Student: The target is the host cell division inhibitor Icd-like protein from Pantoea, possibly just one domain of it, and the binder is a nanobody, numbered sequentially along its chain.

The target sequence is MKIQYIATSTEGTLHIKSCVLRAFIHERVVRAALMAAPDARVTHTGTFVIHTRISGDPAQILAATRAARREEEE

The starting binder is QVQLQESGGGLVQAGGSLRLSCAASGQHFDRYDIGWFRQAPGKEREFVALITAFFGETYYADSVQGRFTISRDNAETTVYLQMNSLKPEDTAVYYCAATKRYARYSEEDYDYWGQGTQVTVSS

The two are predicted to dock like this:
């Protein structure tokens, strides 16, 4: 699983990428991130590599990134 | 932020089938796990099935595994419970519920609830 945080002054984006065989872990991590960023926009793309993009307020997306990384470590 | 309404309950003979619907209104339906719970008279509410928000993974109570199928249609904001091979012990009020938490089996983890629909299976 790859977790990347990218931000501008007005918008943050969290990228989460996983092999499709890890779909359970991927959704668990994404759901933890969205709990920290309730106003974020989310999109999912890809078939064999799942790419989730979570975007919105930079402070919320930073908190979402920390939550995602914590959840991945469990 | 989401309101839920169940439909499709009724009276059916043992071995029969029913399809329950859980229609949602409000915001961000696609971010909720949807679960079905049931409560028979004099019993505590028990978990039946759930479907996850993003990838539609399904989980079932042992008592319904192989007989019930949960599915979701995000375009119609609706979750379905197809109940096949019904038994008298399936008689209960069926509730749908929504949570932002991942893959939870306990009713206390669900924040929004429908009003319930009665399913009665006669022998």
């Amino acid at each position: 699983m790859k977790i990347q945080y990218i931000a501008t002054s007005t918008e943050g984006t969290l990228h989460i990428k996983s092999c499709v065989l890890r779909a359970f872990i991927h959704e668990r991590v994404v759901r933890a991130a969205l709990m920290a960023a309730p106003d974020a926009r989310v999109t999912h793309t890809g078939t064999f590599v799942i790419h989730t993009r979570i975007s919105g307020d930079p402070a919320q997306i930073l908190a979402a990134t920390r939550a995602a990384r914590r959840e991945e470590e469990e | 932020q989401v309101q839920l309404q169940e439909s499709g309950g009724g009276l059916v003979q043992a071995g029969g089938s029913l399809r329950l619907s859980c229609a949602a209104s409000g915001q961000h339906f696609d971010r909720y796990d949807i679960g079905w719970f049931r409560q028979a008279p004099g019993k505590e509410r028990e978990f039946v099935a759930l479907i996850t928000a993003f990838f539609g993974e399904t989980y079932y109570a042992d008592s319904v595994q192989g007989r019930f199928t949960i599915s979701r249609d995000n375009a119609e904001t609706t979750v379905y419970l197809q109940m096949n091979s019904l038994k008298p012990e399936d008689t209960a009020v069926y509730y749908c519920a929504a949570t932002k938490r991942y893959a939870r089996y306990s009713e206390e983890d669900y924040d929004y609830w429908g009003q319930g629909t009665q399913v009665t299976v006669s022998s």

Where do they meet?

Tutor: Mainly along the target's helical stretch from A23 to M35, with nearby loop residues P38 and A40 and strand residues including V42, H44 and I50. Both chains have an R31, so I always say whose I mean. Every structure and outcome here comes from comparing computed models, not from measurement.

Student: Would the Y32N candidate bind less well than the starting design?

Tutor: Yes, far less well, by prediction. The binder's Y32, in CDR1, only grazes target R31, yet with asparagine the model finds no reliable pose. Perhaps the ring supports the loop's shape.

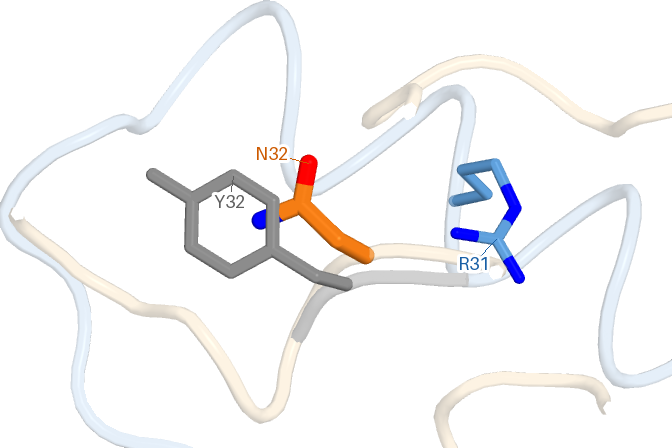
Y32N beside target R31, with the old side chain gray, the new one orange and target residues blue. Here and below, any dashes link polar atoms that lie close in one sampled model; the text goes by what most predictions agree on, which may be fewer bonds.

Student: After D33N, is binding more or less avid?

Tutor: Far less avid, the model suggests. The binder's D33, also in CDR1, forms a salt bridge with target R31, despite lying near the like-charged target E27. Neutral asparagine cannot make that bridge, which may be why no convincing complex emerges.

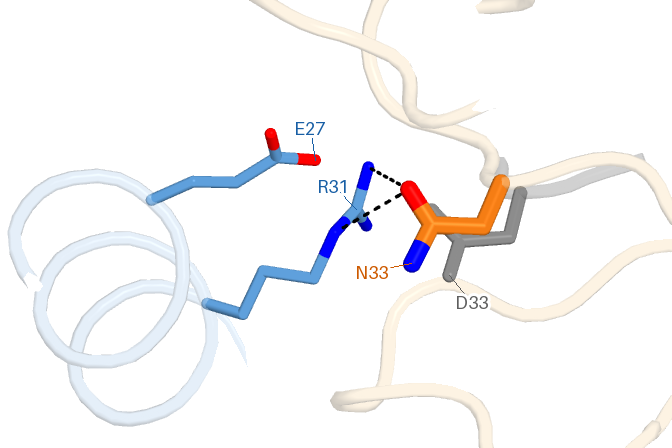
D33N with target E27 and R31.

Student: How would you classify D33A?

Tutor: As strongly affinity-reducing in the prediction. Alanine also gives up the salt bridge, and the pose is again uncertain. Easing repulsion from target E27 apparently does not compensate.

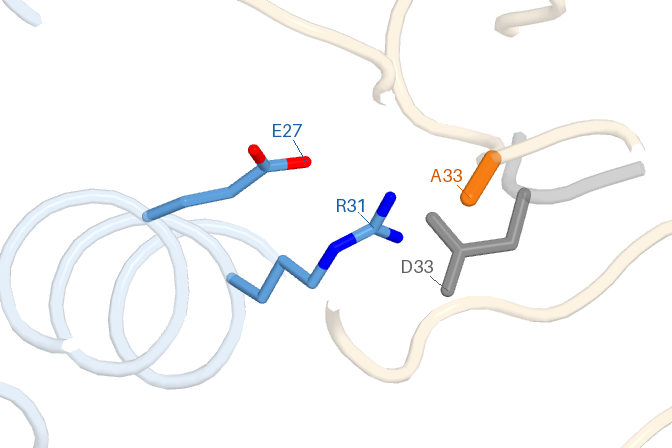
D33A with target E27 and R31.

Student: Does Y32D affect binding?

Tutor: It seems to: predicted binding weakens sharply, with no dependable pose. An acid near target R31 might look attractive, but like asparagine it discards the tyrosine ring.

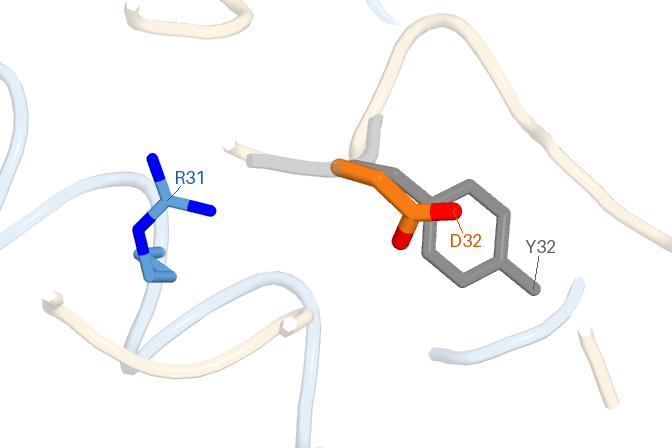
Y32D beside target R31.

Student: Does T99I raise, lower or preserve binding?

Tutor: It lowers predicted binding greatly. The binder's T99, in CDR3, hydrogen-bonds to target R31 through its backbone, and with isoleucine the model cannot settle on a placement. The larger, nonpolar side chain may disturb that backbone. The starting design remains the current lead.

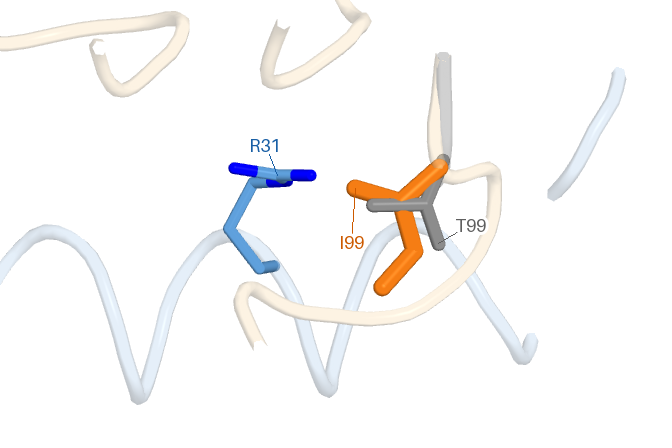
T99I laid onto the earlier design's pose, with target R31.

Student: Would H28N bind less well than the current lead?

Tutor: No, it is predicted to bind far better. Neither residue at this CDR1 position holds a steady target contact, and the binder's R31 even loses its backbone hydrogen bond to target R31, so the contacts don't explain the gain. H28N is carried forward.

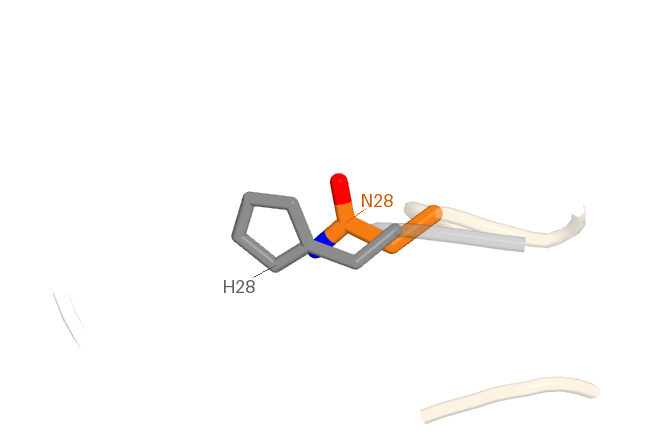
H28N, with no target residue close enough to draw.

Student: After E57F, is binding more or less avid?

Tutor: More avid, in the model. The binder's E57, in CDR2, rests against target F24, and in the starting design it lies near the like-charged target E27. Phenylalanine carries no charge and covers both A23 and F24, while the binder's Y102 also settles against F24. A nonpolar ring probably suits this nonpolar patch. E57F joins the current lead.

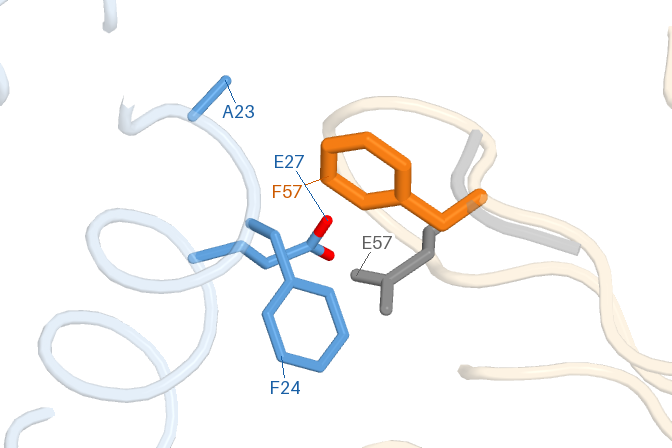
E57F with target A23, F24 and E27.

Student: How would you classify T52K+Y102W?

Tutor: As strongly affinity-reducing, by prediction. In CDR2, the binder's T52 hydrogen-bonds to target E27, whereas lysine hardly reaches it despite the opposite charge. In CDR3, tryptophan keeps Y102's packing against target F24, E27, R28 and R31 but loses its hydrogen bond to the F24 backbone. The binder's F55 also loses its backbone bond to E27. Either edit could be responsible.

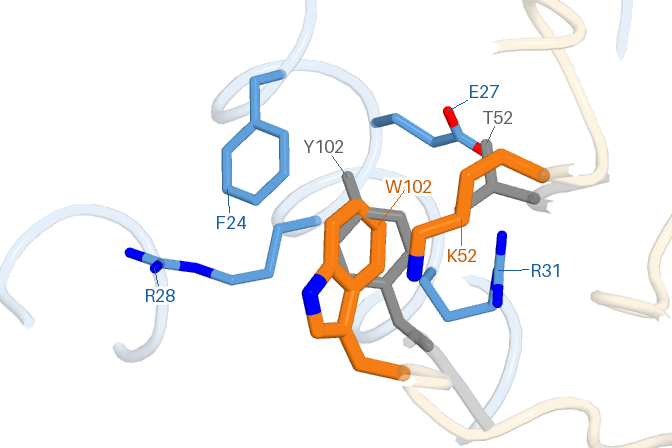
T52K+Y102W with target F24, E27, R28 and R31.

Student: Does Y59F+K100L affect binding?

Tutor: It seems to: predicted binding improves. In CDR2, the binder's Y59 only brushes target F24, while phenylalanine lies against it. In CDR3, leucine keeps K100's backbone hydrogen bond to target R31 and removes a positive charge near that arginine. The binder's R31 also regains its backbone bond there. Either edit might help, and both enter the current lead.

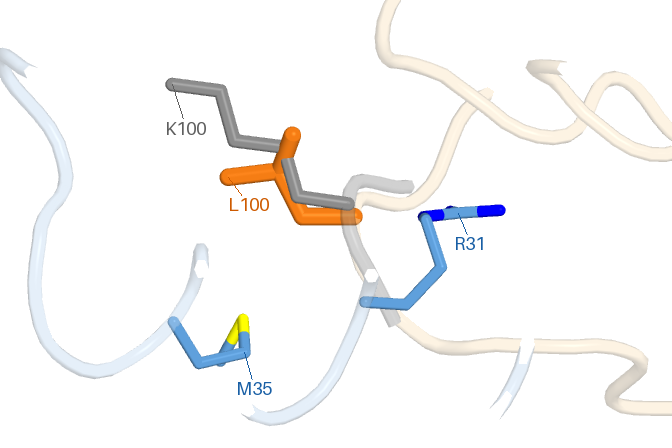
K100L with target R31 and M35.

Student: Does S106D raise, lower or preserve binding?

Tutor: It lowers computed binding greatly. Neither serine nor aspartate at this CDR3 position steadily touches the target, though the binder's F54 loses its contact with target V42. Any effect is presumably indirect.

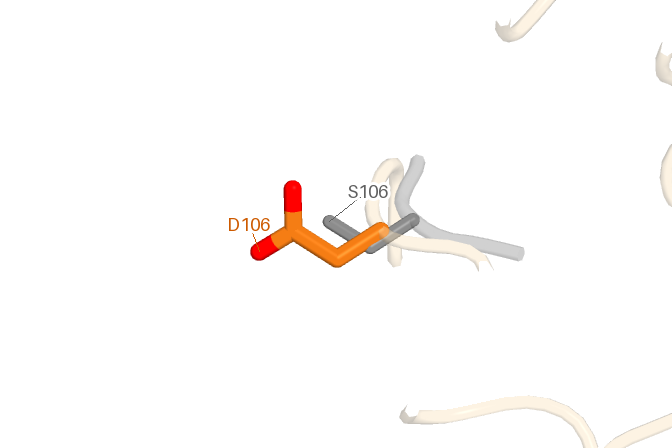
S106D, with no target residue close enough to draw.

Student: Would D33W+T52R bind less well than the current lead?

Tutor: Yes, far less well, the model predicts, and it offers no trustworthy pose. Bulky side chains replace both the binder's salt-bridge partner for target R31 and its hydrogen-bond partner for target E27. Their effects cannot be separated here.

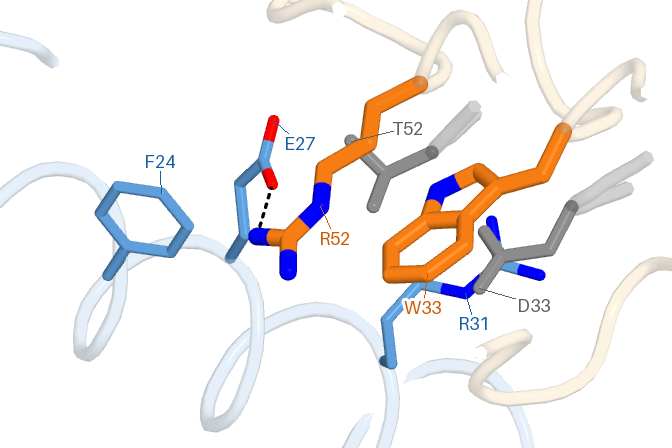
D33W+T52R with target F24, E27 and R31.

Student: After F54L+R101K, is binding more or less avid?

Tutor: Less avid, by prediction. The binder's F54, in CDR2, spans target E27, V30, R31, L34, V42 and H44. Leucine keeps the backbone bond to E27 but no longer reaches R31, L34 or V42, and the binder's F55 loses contact with H44. In CDR3, lysine keeps R101's backbone bond to target R31. Reduced packing is a plausible cause, though the edits come together.

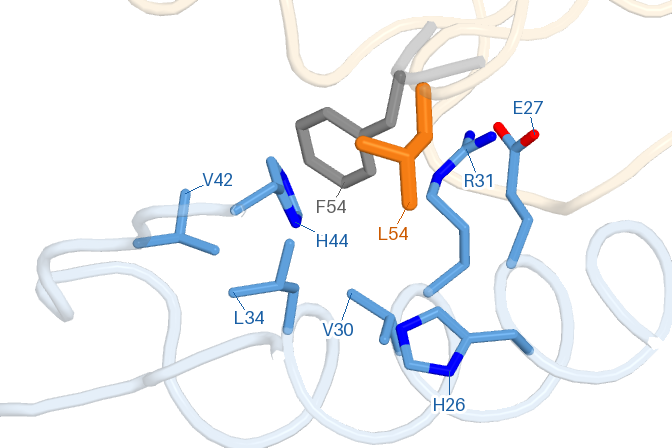
F54L with target H26, E27, V30, R31, L34, V42 and H44.

Student: How would you classify Y105R?

Tutor: As neutral, with predicted binding about the same. Neither side chain at this CDR3 position makes a lasting target contact. The current lead keeps Y105.

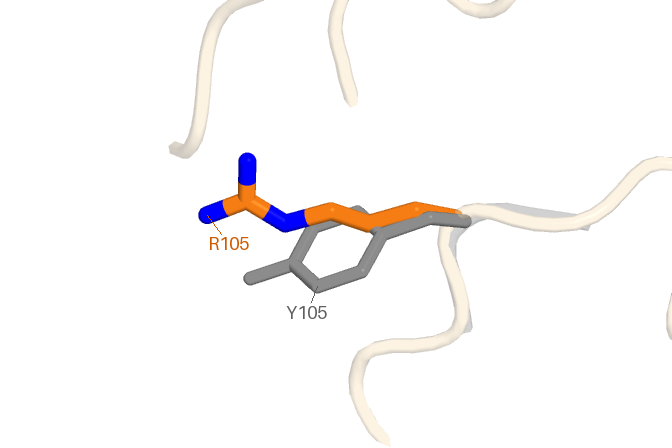
Y105R, with no target residue close enough to draw.

Student: Does A53R+R101Q affect binding?

Tutor: It seems to: modelled binding weakens severely, and the pose becomes unreliable. The binder's A53, in CDR2, hydrogen-bonds through its backbone to target E27, as R101 does to target R31. Arginine may be too large to replace alanine there, but the glutamine could also contribute.

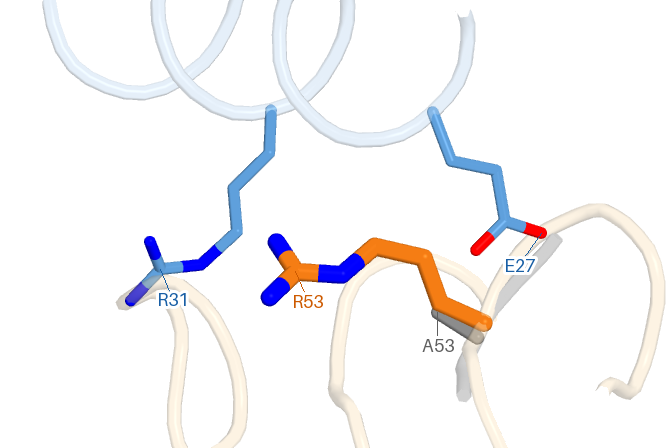
A53R with target E27 and R31.

Student: Does Y32F+D33N raise, lower or preserve binding?

Tutor: It lowers predicted binding greatly, leaving no credible pose. Phenylalanine keeps the ring at binder position 32, but asparagine removes the charge that pairs with target R31. D33N alone has a similar effect on the starting design, so this says little about Y32F.

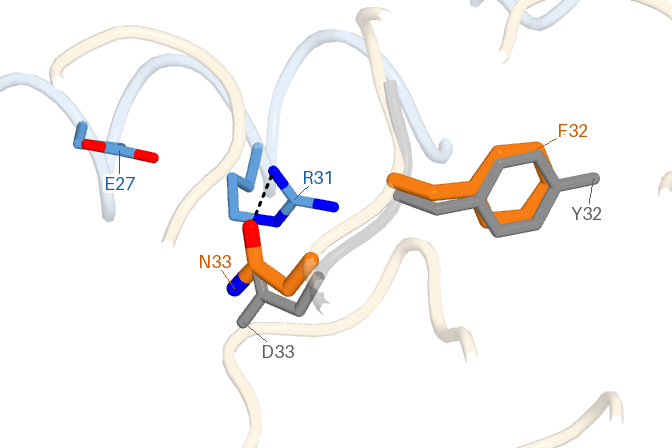
Y32F+D33N with target E27 and R31.

Student: Would F57E+F59Y bind less well than the current lead?

Tutor: Yes, it is expected to bind less well. Both binder positions revert to their starting residues. Glutamate still touches target F24 but gives up A23 and puts negative charge near E27, while Y59 has no steady contact. The binder's Y102 stops packing against F24, and its R31 loses the backbone bond to target R31. That supports the phenylalanines as a pair.

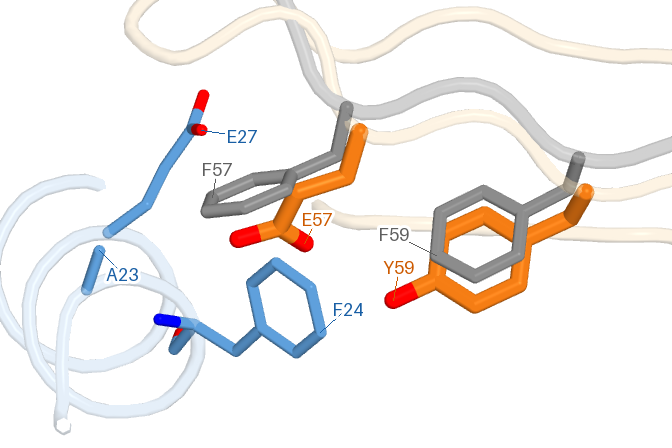
F57E+F59Y with target A23, F24 and E27.

Student: After T58P+R104E, is binding more or less avid?

Tutor: Far less avid, according to the model. Neither binder position steadily contacts the target before or after, so the contacts give no explanation. Proline might strain CDR2, or the charge reversal might unsettle CDR3.

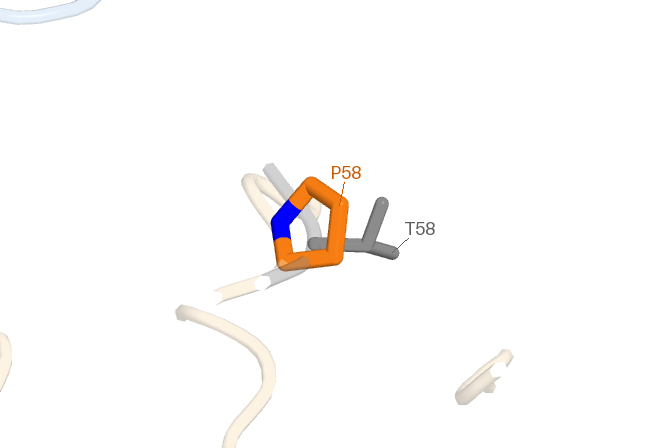
T58P, with no target residue close enough to draw.

Student: How would you classify D33W alone?

Tutor: As strongly affinity-reducing in the prediction, with no well-defined pose, so the loss does not require T52R. Like asparagine and alanine, tryptophan lacks the negative charge to pair with target R31, which suggests that charge is what binder position 33 needs.

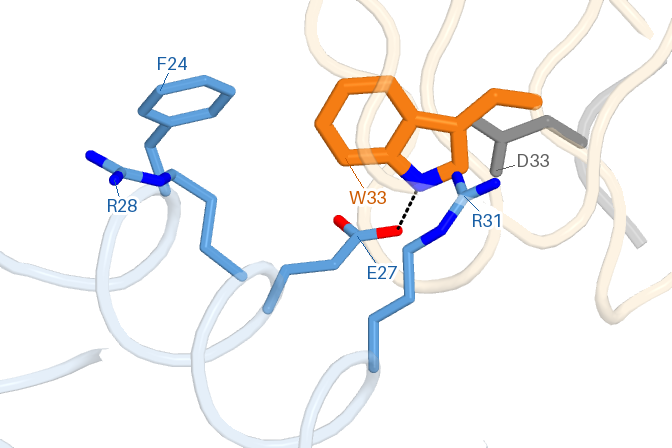
D33W with target F24, E27, R28 and R31.

Student: Does F57Y affect binding?

Tutor: It seems to: predicted binding weakens sharply. Tyrosine keeps the binder's packing against target A23 and F24 and even adds a hydrogen bond to the F24 backbone. The contacts don't account for the drop, and they show that an extra hydrogen bond is no guarantee of improvement.

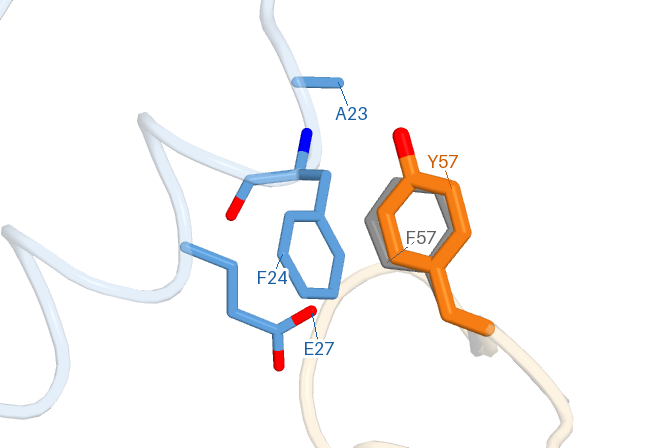
F57Y with target A23, F24 and E27.

Student: Which design comes out best overall?

Tutor: The one carrying H28N+E57F+Y59F+K100L. It is predicted to bind far better than the start, and its interface is modelled with confidence.

Its sequence is QVQLQESGGGLVQAGGSLRLSCAASGQNFDRYDIGWFRQAPGKEREFVALITAFFGFTFYADSVQGRFTISRDNAETTVYLQMNSLKPEDTAVYYCAATLRYARYSEEDYDYWGQGTQVTVSS

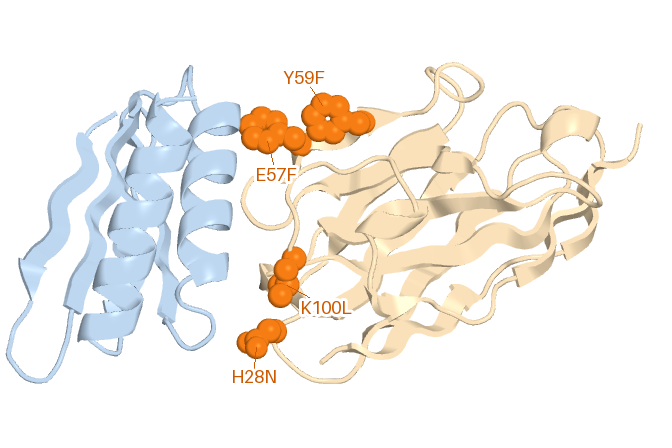
The whole final complex, with the target pale blue, the binder pale orange and the side chains that differ from the start as orange spheres.

Student: So what does this target want from a binder?

Tutor: The predictions favor a binder built around target E27 and R31. Target R31 pairs with an aspartate at binder position 33 and hydrogen-bonds to the backbone at binder positions 31, 100 and 101. Target E27 bonds to the binder's small, polar T52 and the backbone of A53, F54 and F55.

Around that polar core, the models favor aromatic packing. The binder's F54 reaches toward target V30, L34 and V42, and F55 covers H26, H44 and I50. Its F57, F59 and Y102 gather around target F24, with phenylalanine preferred over glutamate or tyrosine at 57. Asparagine is favored at binder position 28, for reasons the contacts leave open.

The predictions argue against removing the binder's charge at 33, trading its ring at 32 for a small polar group, or placing isoleucine at 99. Long basic side chains at 52 or 53 and leucine at 54 also look risky, though they appear only in paired edits. Positions that don't touch the target need care too: Y105R is tolerated in the models, but S106D and T58P+R104E are predicted to cost a great deal.